# A nanobody against a helical surface of a STAS-like domain

The nanobody covered a mostly helical surface of its target, a STAS-like domain-containing protein. Aromatic and small nonpolar side chains lay there among charged and polar ones, and the patch extended to the end of the target chain.

Target sequence: MVITVLDHVPHCYTPQDGTVILALLRPAFARGQRITLSFSGVSDVPSSFINASLVPFVQAYGADWVKAHLVLTGVTRQVADMVRRCFANAERILEAA

Starting nanobody: QVQLVESGGGSVQAGGSLRLSCAASGVTFSEALMGWFRQAPGKQREFVAAIYPFTGRTYYADSVKGRFTITRDNAKNTMYLQMDSLKPEDTAVYYCNARALGEDGKVRNYWGQGTQVTVSS

A model of the two together, with the target as the first chain:
């Protein structure tokens, strides 16, 4: 299953933009589906977008599961780095409880 | 809506065993990150064990690894903590915790009221 971010939001600037993407992913993940999420056309994202779109799955399902079921494509270096940073922070919070 | 109810606490001598239970309603254990935390008098609440949704992968604090076992029964929506080789330092109030992703996309933490475990020498 492939979801292209810019088919569903005009840009990736806000938590509200992120919640649109989360809402697309959630039912597919609940069915255990593996998803390709394309950032084609997106040059950069703030942490607030990633924290609203993807991090809730890390907090609820665990990073290992998310990495097994989510493939990111079309990412710039900035986008990839932001996702990595936000996921790492979410993992530490789970362990610290 | 969400309710977590711990049971199975009590007093035992060092070296003894107890089994804690957490029954839940309003949340599905196979889809939530479930865990046990404990708080001893005068100390901060600390992580004990967790079981991840879907896969059932488990994770333990170093202080209990090898002595405690977390399991779940998805059909009964119940999770367990088997505590063996208990030590006086395991004395605490034990709390059931659930982290669930809501339909609104927000992660919420739910806590039980706690059950006392007392280990005497």
């Amino acid at each position: 299953m492939v979801i292209t971010v810019l088919d569903h939001v005009p840009h990736c600037y806000t938590p509200q933009d992120g919640t649109v993407i989360l809402a697309l992913l959630r039912p597919a993940f609940a069915r255990g589906q593996r998803i390709t999420l394309s950032f084609s056309g997106v040059s950069d994202v703030p942490s607030s977008f990633i924290n609203a779109s993807l991090v809730p799955f890390v907090q609820a399902y665990g990073a290992d599961w998310v990495k097994a079921h989510l493939v990111l494509t079309g990412v710039t270096r900035q986008v990839a780095d932001m996702v990595r940073r936000c996921f790492a922070n979410a993992e530490r919070i789970l362990e610290a409880a | 809506q969400v309710q977590l109810v711990e049971s199975g606490g009590g007093s035992v001598q060092a070296g003894g065993s107890l089994r804690l239970s957490c029954a839940a309603s309003g949340v599905t254990f196979s889809e939530a990150l479930m865990g046990w935390f404990r708080q001893a008098p005068g100390k901060q609440r600390e992580f004990v064990a967790a079981i991840y949704p879907f896969t059932g992968r488990t994770y333990y604090a170093d202080s209990v690894k090898g002595r405690f076992t977390i399991t779940r029964d998805n059909a009964k929506n119940t999770m367990y903590l088997q505590m063996d080789s208990l030590k006086p330092e395991d004395t605490a109030v034990y709390y059931c915790n659930a982290r669930a992703l809501g339909e609104d996309g927000k992660v919420r933490n739910y806590w039980g009221q706690g059950t006392q475990v007392t280990v005497s020498s």

Nothing was measured at the bench: the structures and all effects on binding were computed predictions. Residues are numbered sequentially along each chain, without an antibody numbering scheme.

At the start, the binder's CDR2 loop gathered around target Tyr61, while CDR3 reached target Arg26, Pro56, Phe57, Gln59 and Leu94. Each mutant was made from, and compared with, the best design so far, called the template.

## CDR3 along the target helices

Versus the template, the double mutant R99H and V107E was predicted to bind far worse. Binder Arg99 had rested against target Leu94, and binder Val107 against target Pro56 and Gln59, but the mutant could not be placed reliably. A shorter reach at 99 or a partly buried charge at 107 may have been responsible.

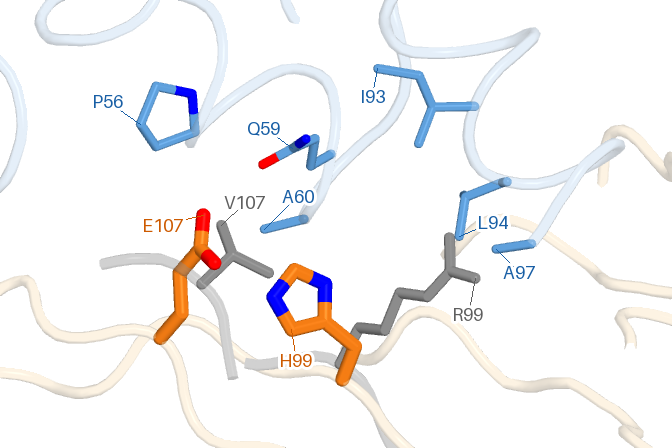
R99H and V107E near target Pro56, Gln59 and Leu94, with old side chains in gray, new ones in orange and target residues in blue. Dashes in these pictures mark polar contacts in a single prediction; some don't hold up in repeat predictions, and the text doesn't count them.

When N97V was modeled, the complex was stabilized. Binder Asn97, at the base of CDR3, had made no lasting contact with the target, whereas valine packed against target Leu94. Replacing a polar amide probably gave that leucine a better hydrophobic partner. The change was carried forward.

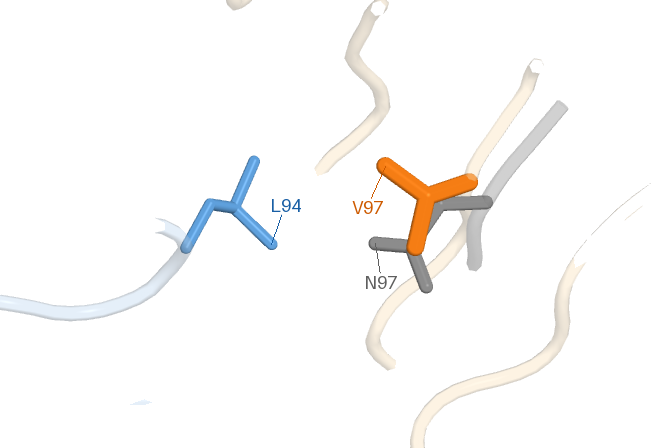
N97V beside target Leu94.

For the G105I mutant, the computed result was a loss of binding relative to the template. Binder Gly105 in CDR3 had only grazed target Leu22 and Pro56, while isoleucine settled against target Thr19 and Leu22. The added packing did not explain the loss; perhaps the loop needed the backbone freedom of glycine.

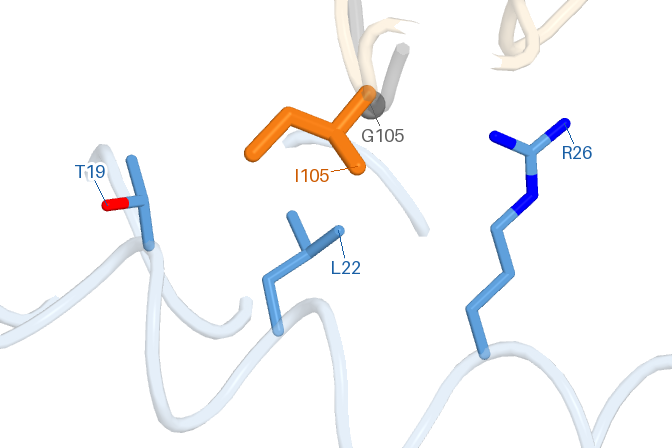
G105I with target Thr19, Leu22 and Arg26.

With N109Y, predicted binding suffered. Binder Asn109, late in CDR3, had brushed target Ala97, and tyrosine found no steady partner. Elsewhere, binder Phe47 gained contact with target Glu95, and binder Arg99 a hydrogen bond to the backbone of target Gln59. These gains left the setback unexplained.

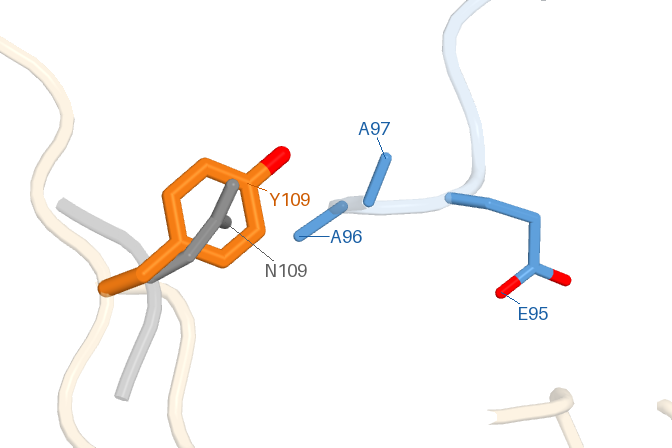
N109Y near target Glu95, Ala96 and Ala97.

## Around target Gln59, Tyr61 and Arg26

For the P53E mutant, predicted affinity fell steeply. Binder Pro53 in CDR2 had lain against target Tyr61, and with glutamate no dependable binding arrangement emerged. Proline both restrains a loop and offers a nonpolar ring to an aromatic neighbor, and a flexible, charged residue probably did neither.

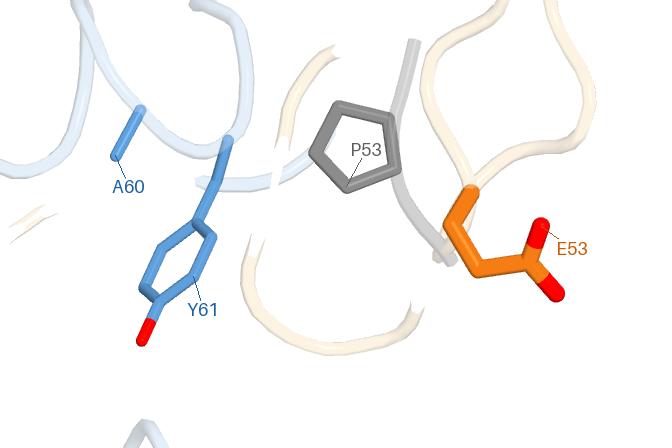
P53E beside target Ala60 and Tyr61.

By the model's reckoning, the V107T mutant was a stronger binder than the template. Threonine, nearly the same shape as valine, kept the CDR3 packing against target Pro56 and Gln59 and added a hydrogen bond to Gln59, a plausible source of the gain. Binder Thr55 also met target Trp65, while binder Leu33 left target Leu94. This mutant became the template.

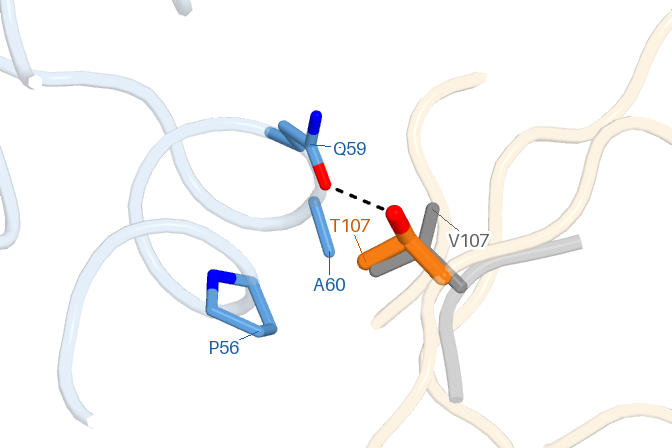
V107T with target Pro56, Gln59 and Ala60.

Against that template, E103K with G105D was predicted to bind worse. Binder residue 103 only skimmed target Arg26, whether glutamate or lysine. Binder Asp105 turned glycine's faint contacts into packing on target Leu22 and a salt bridge with Arg26, and binder Leu33 and Arg99 gained contact with target Leu94. Losing glycine's flexibility, or putting lysine near a positive arginine, may have outweighed these additions.

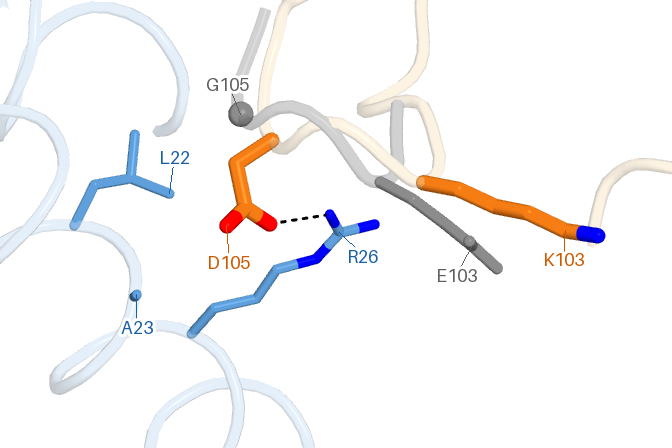
E103K and G105D near target Leu22, Ala23 and Arg26.

When L101F and T107S were modeled together, the complex was greatly destabilized. Binder Leu101 had packed against target Arg26 and Phe57. Phenylalanine also reached target Pro56 and Ala60, but the backbone hydrogen bonds from binder residues 101 and 102 to Arg26 disappeared. Binder Ser107 lost threonine's hold on target Gln59 and scarcely met Pro56. New contacts from binder Leu33 and Phe37 to target Leu94, and a hydrogen bond from binder Arg99 to Gln59, did not compensate. The bulky ring may have displaced CDR3, or the missing methyl group may have loosened it.

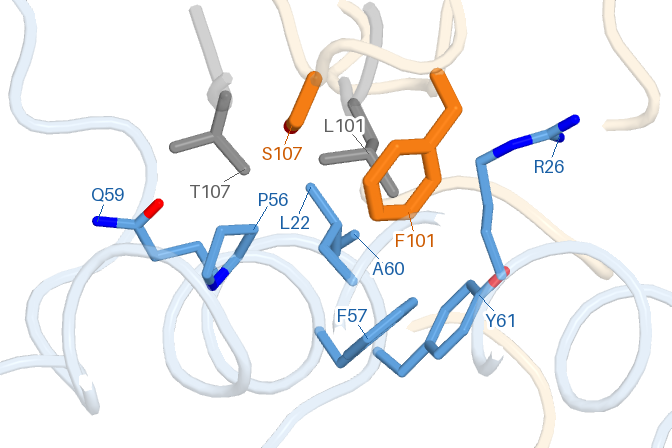
L101F and T107S among target Arg26, Pro56, Phe57, Gln59 and Ala60.

For the mutant combining P53D and L101Y, the computed result was a large loss of binding. Binder Pro53 had sat against target Ala60 and Tyr61, and binder Leu101 had held target Arg26 and Phe57. The mutant had no trustworthy placement. The outcome echoed both the earlier acid at 53 and the earlier ring at 101, so neither change could be singled out.

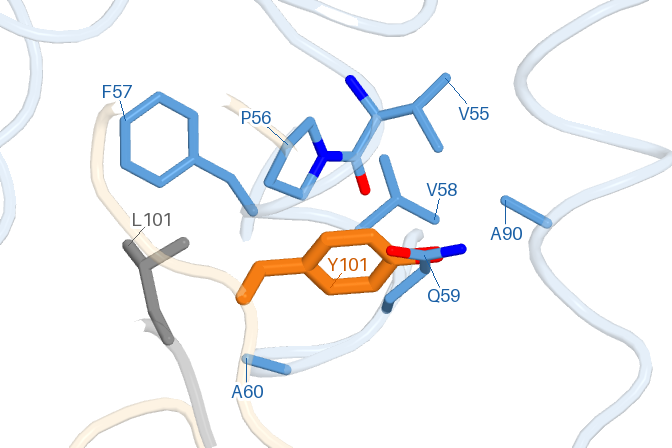
L101Y, with the mutant laid onto the earlier design's pose, near target Pro56, Phe57, Gln59 and Ala60.

With Y52M, predicted binding suffered badly. Binder Tyr52 in CDR2 had covered target Tyr61 and Gly62, and methionine left the nanobody's position uncertain. A flexible hydrophobic chain was apparently a poor substitute for a broad, rigid ring.

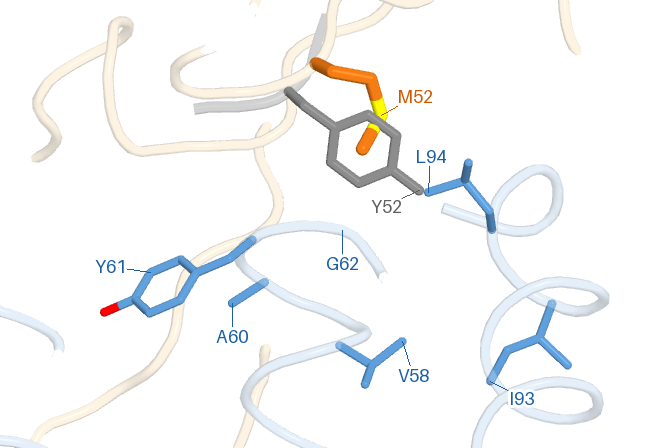
Y52M near target Ala60, Tyr61, Gly62 and Leu94.

## Toward the target's C-terminus

For the N109G mutant, predicted affinity fell. The light touch of binder Asn109 on target Ala97 vanished, as did the hydrogen bond between binder Thr107 and target Gln59. Since both tyrosine and glycine fared worse here, asparagine may have helped to shape CDR3 despite its minor direct contact.

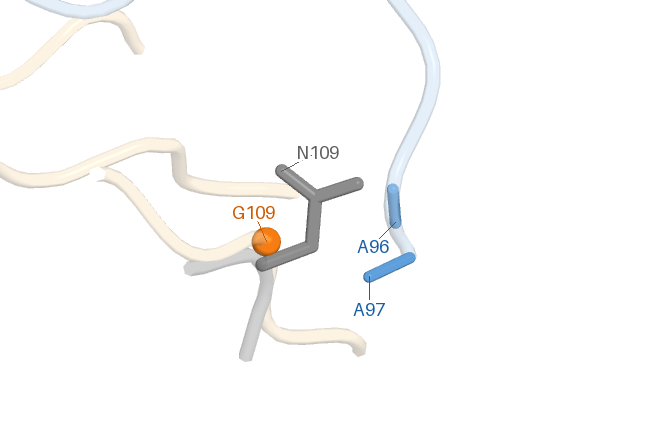
N109G near target Ala96 and Ala97.

The model judged the R99Y mutant a much weaker binder than the template. Binder Arg99 had leaned on target Gln59 in this template, and the mutant found no convincing fit. Together with the earlier mutant containing histidine, this suggested that a ring could not replace arginine's long, flexible, positively charged side chain.

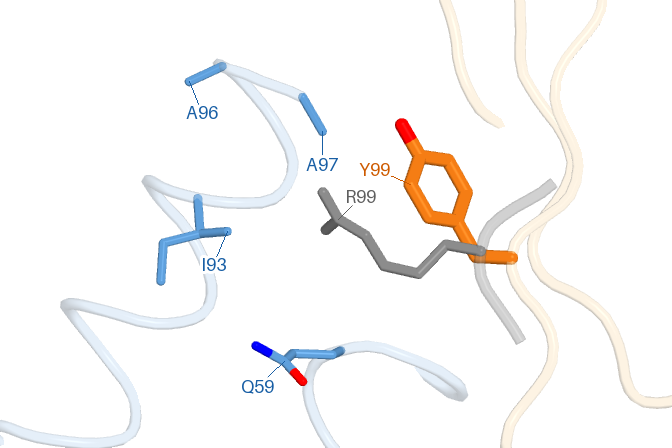
R99Y near target Gln59, Ile93, Ala96 and Ala97.

## CDR2 beside target Trp65

Versus the template, T55S was predicted to bind better. Binder Thr55 had pressed against target Trp65, which serine hardly reached. However, binder Leu33, Tyr52 and Phe54 gained packing on target Leu94, Ala60 and Ala30, respectively. Removing a methyl group may have let the neighboring residues seat more closely. The change was kept.

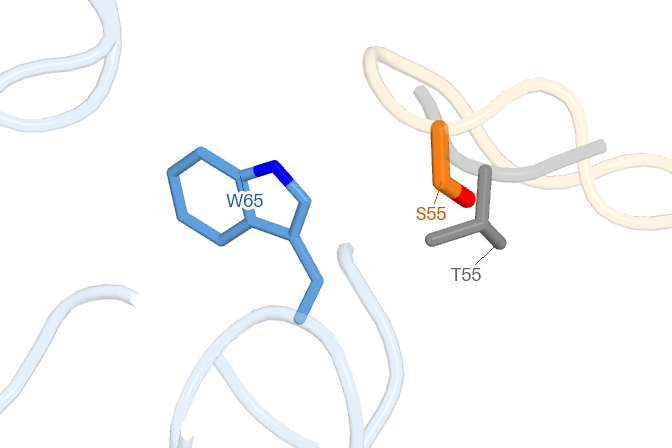
T55S beside target Trp65.

When F54Y and L101A were modeled together, the complex was severely destabilized. Binder Phe54 had nestled among target Ala30, Tyr61 and Trp65, and binder Leu101 among target Leu22, Arg26, Pro56, Phe57 and Tyr61. No reliable pose remained. Alanine probably left a hollow, and tyrosine may have forced a hydroxyl into nonpolar surroundings, but their effects were not separated.

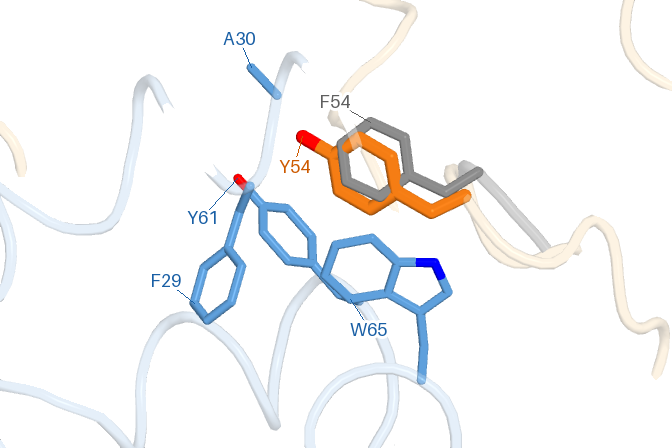
F54Y, with the mutant laid onto the earlier design's pose, near target Phe29, Ala30, Tyr61 and Trp65.

## CDR1 and the middle of CDR3

For the T28D mutant, computed binding was roughly at parity with the template. Binder Thr28 in CDR1 had just reached target Arg26, and aspartate formed no stable contact despite its complementary charge. Binder Phe37 gained target Ala97 as binder Phe54 lost target Ala30, perhaps an even trade. The change was not kept.

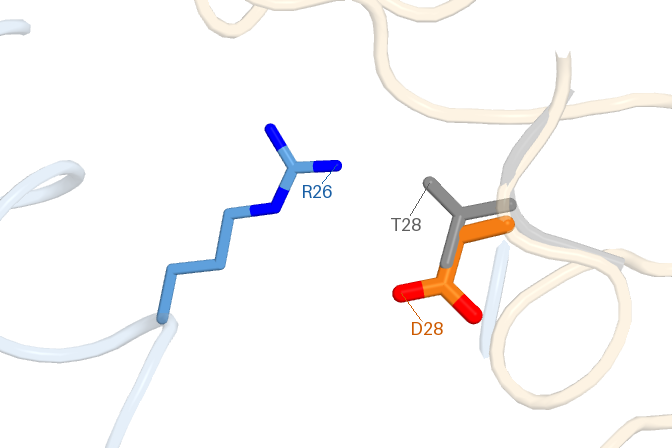
T28D near target Arg26.

With L33A, predicted binding was essentially unaffected. Binder Leu33 in CDR1 had packed against target Ala60 and Leu94, which alanine merely grazed, and binder Thr107 lost its hydrogen bond to target Gln59. Neither interaction seemed indispensable in this setting. The template retained leucine.

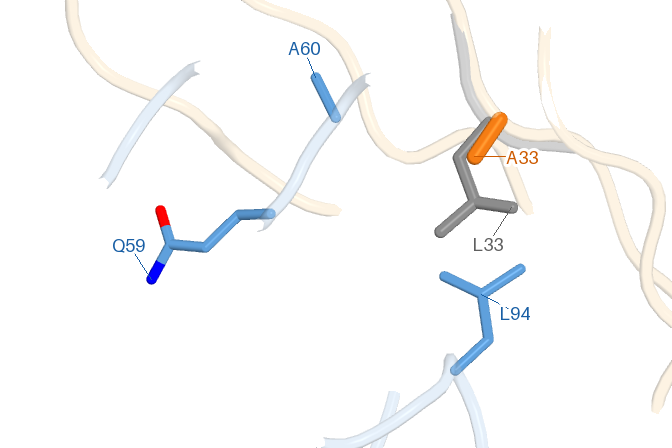
L33A with target Gln59, Ala60 and Leu94.

For the G102E mutant, predicted affinity stayed about level. Binder residue 102 bonded to target Arg26 through its backbone both before and after, which probably explained the tolerance. Binder Glu31 lost a salt bridge with Arg26 and a hydrogen bond to target Tyr61, and binder Phe54 left target Ala30, at no evident cost. Glycine stayed.

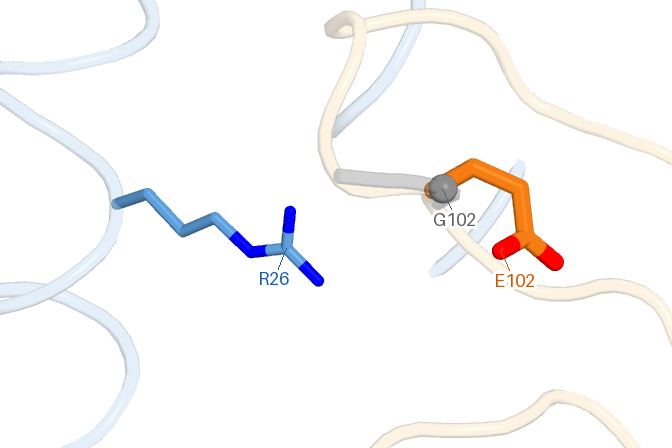
G102E beside target Arg26.

By the model's reckoning, the D104Y mutant was about as good a binder as the template. Both side chains at this CDR3 position made only glancing contact with target Thr19, so the site was probably too peripheral for their chemistry to matter. The template was unchanged.

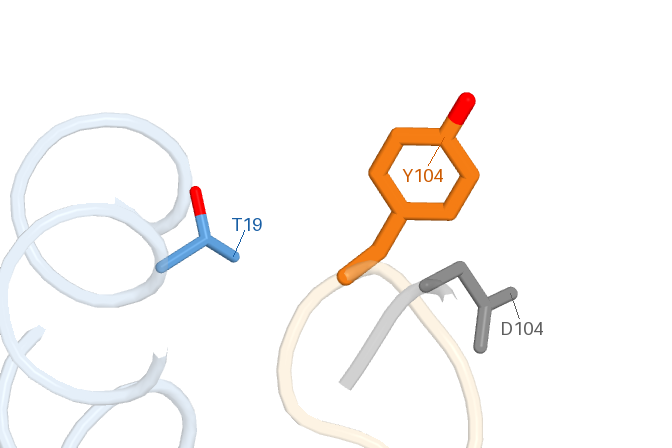
D104Y near target Thr19, with the old binder laid onto the new pose.

Compared with the template, T28I with L101I was predicted to bind better. Binder Ile28 gave up threonine's faint contact with target Arg26. Binder Ile101 kept the backbone hydrogen bond to Arg26 and the packing on target Arg26, Pro56, Phe57 and Tyr61, while exchanging target Leu22 for Ala60. Binder Glu31 lost its hydrogen bond to Tyr61. Isoleucine's branching may have suited the site at 101, although neither change was tested alone. Both were kept.

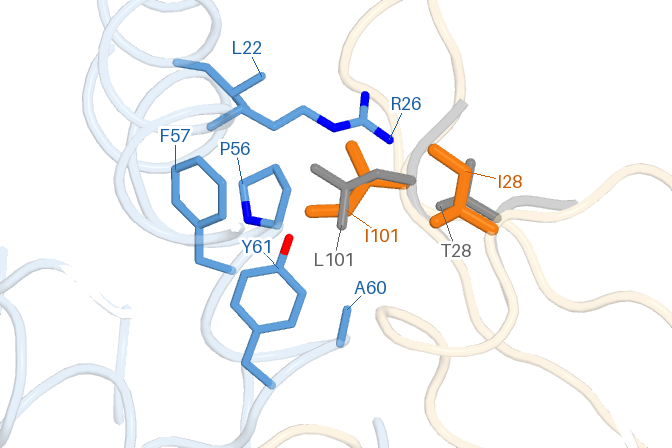
L101I and T28I with target Leu22, Arg26, Pro56, Phe57, Ala60 and Tyr61.

## The interface as a whole

The best design carried T28I, T55S, N97V, L101I and V107T. It was predicted to bind far better than the starting nanobody, with a confidently modeled interface.

Final nanobody: QVQLVESGGGSVQAGGSLRLSCAASGVIFSEALMGWFRQAPGKQREFVAAIYPFSGRTYYADSVKGRFTITRDNAKNTMYLQMDSLKPEDTAVYYCVARAIGEDGKTRNYWGQGTQVTVSS

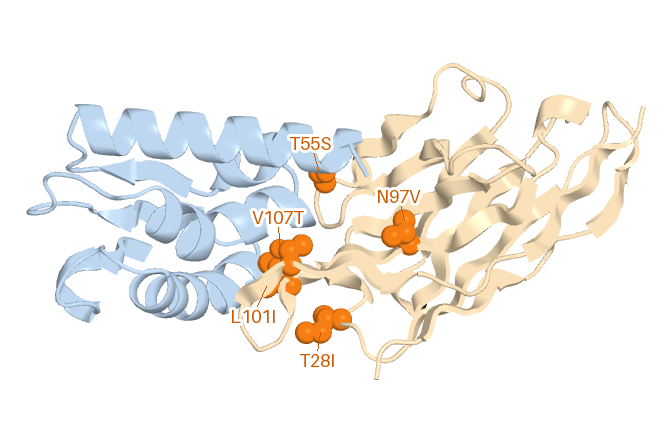
The final complex, with the target in pale blue, the binder in pale orange and side chains that differ from the start as orange spheres.

The predictions favored a CDR2 that surrounded target Tyr61 with rings: binder Tyr52, Pro53 and Phe54, with the evidence clearest for the first two. Beside them, a small serine suited binder position 55, and binder Arg57, never varied, formed a salt bridge with target Asp64.

In CDR3, they favored a small hydrophobic residue at 97, a long arginine at 99 across target Gln59 and Leu94, and threonine at 107 to combine packing with a hydrogen bond to Gln59. A branched aliphatic side chain appeared to suit binder position 101, over target Pro56 and Phe57, with the binder backbone at 101 and 102 bonded to target Arg26.

They disfavored methionine at binder position 52, acids at 53, rings at 99, and the replacements tried for Gly105 and Asn109. Rings or alanine at 101 and tyrosine at 54 were also suspect, though seen only in double mutants. Binder positions 28, 33, 102 and 104 tolerated the changes tried, and extra contacts alone were no guarantee of better predicted binding.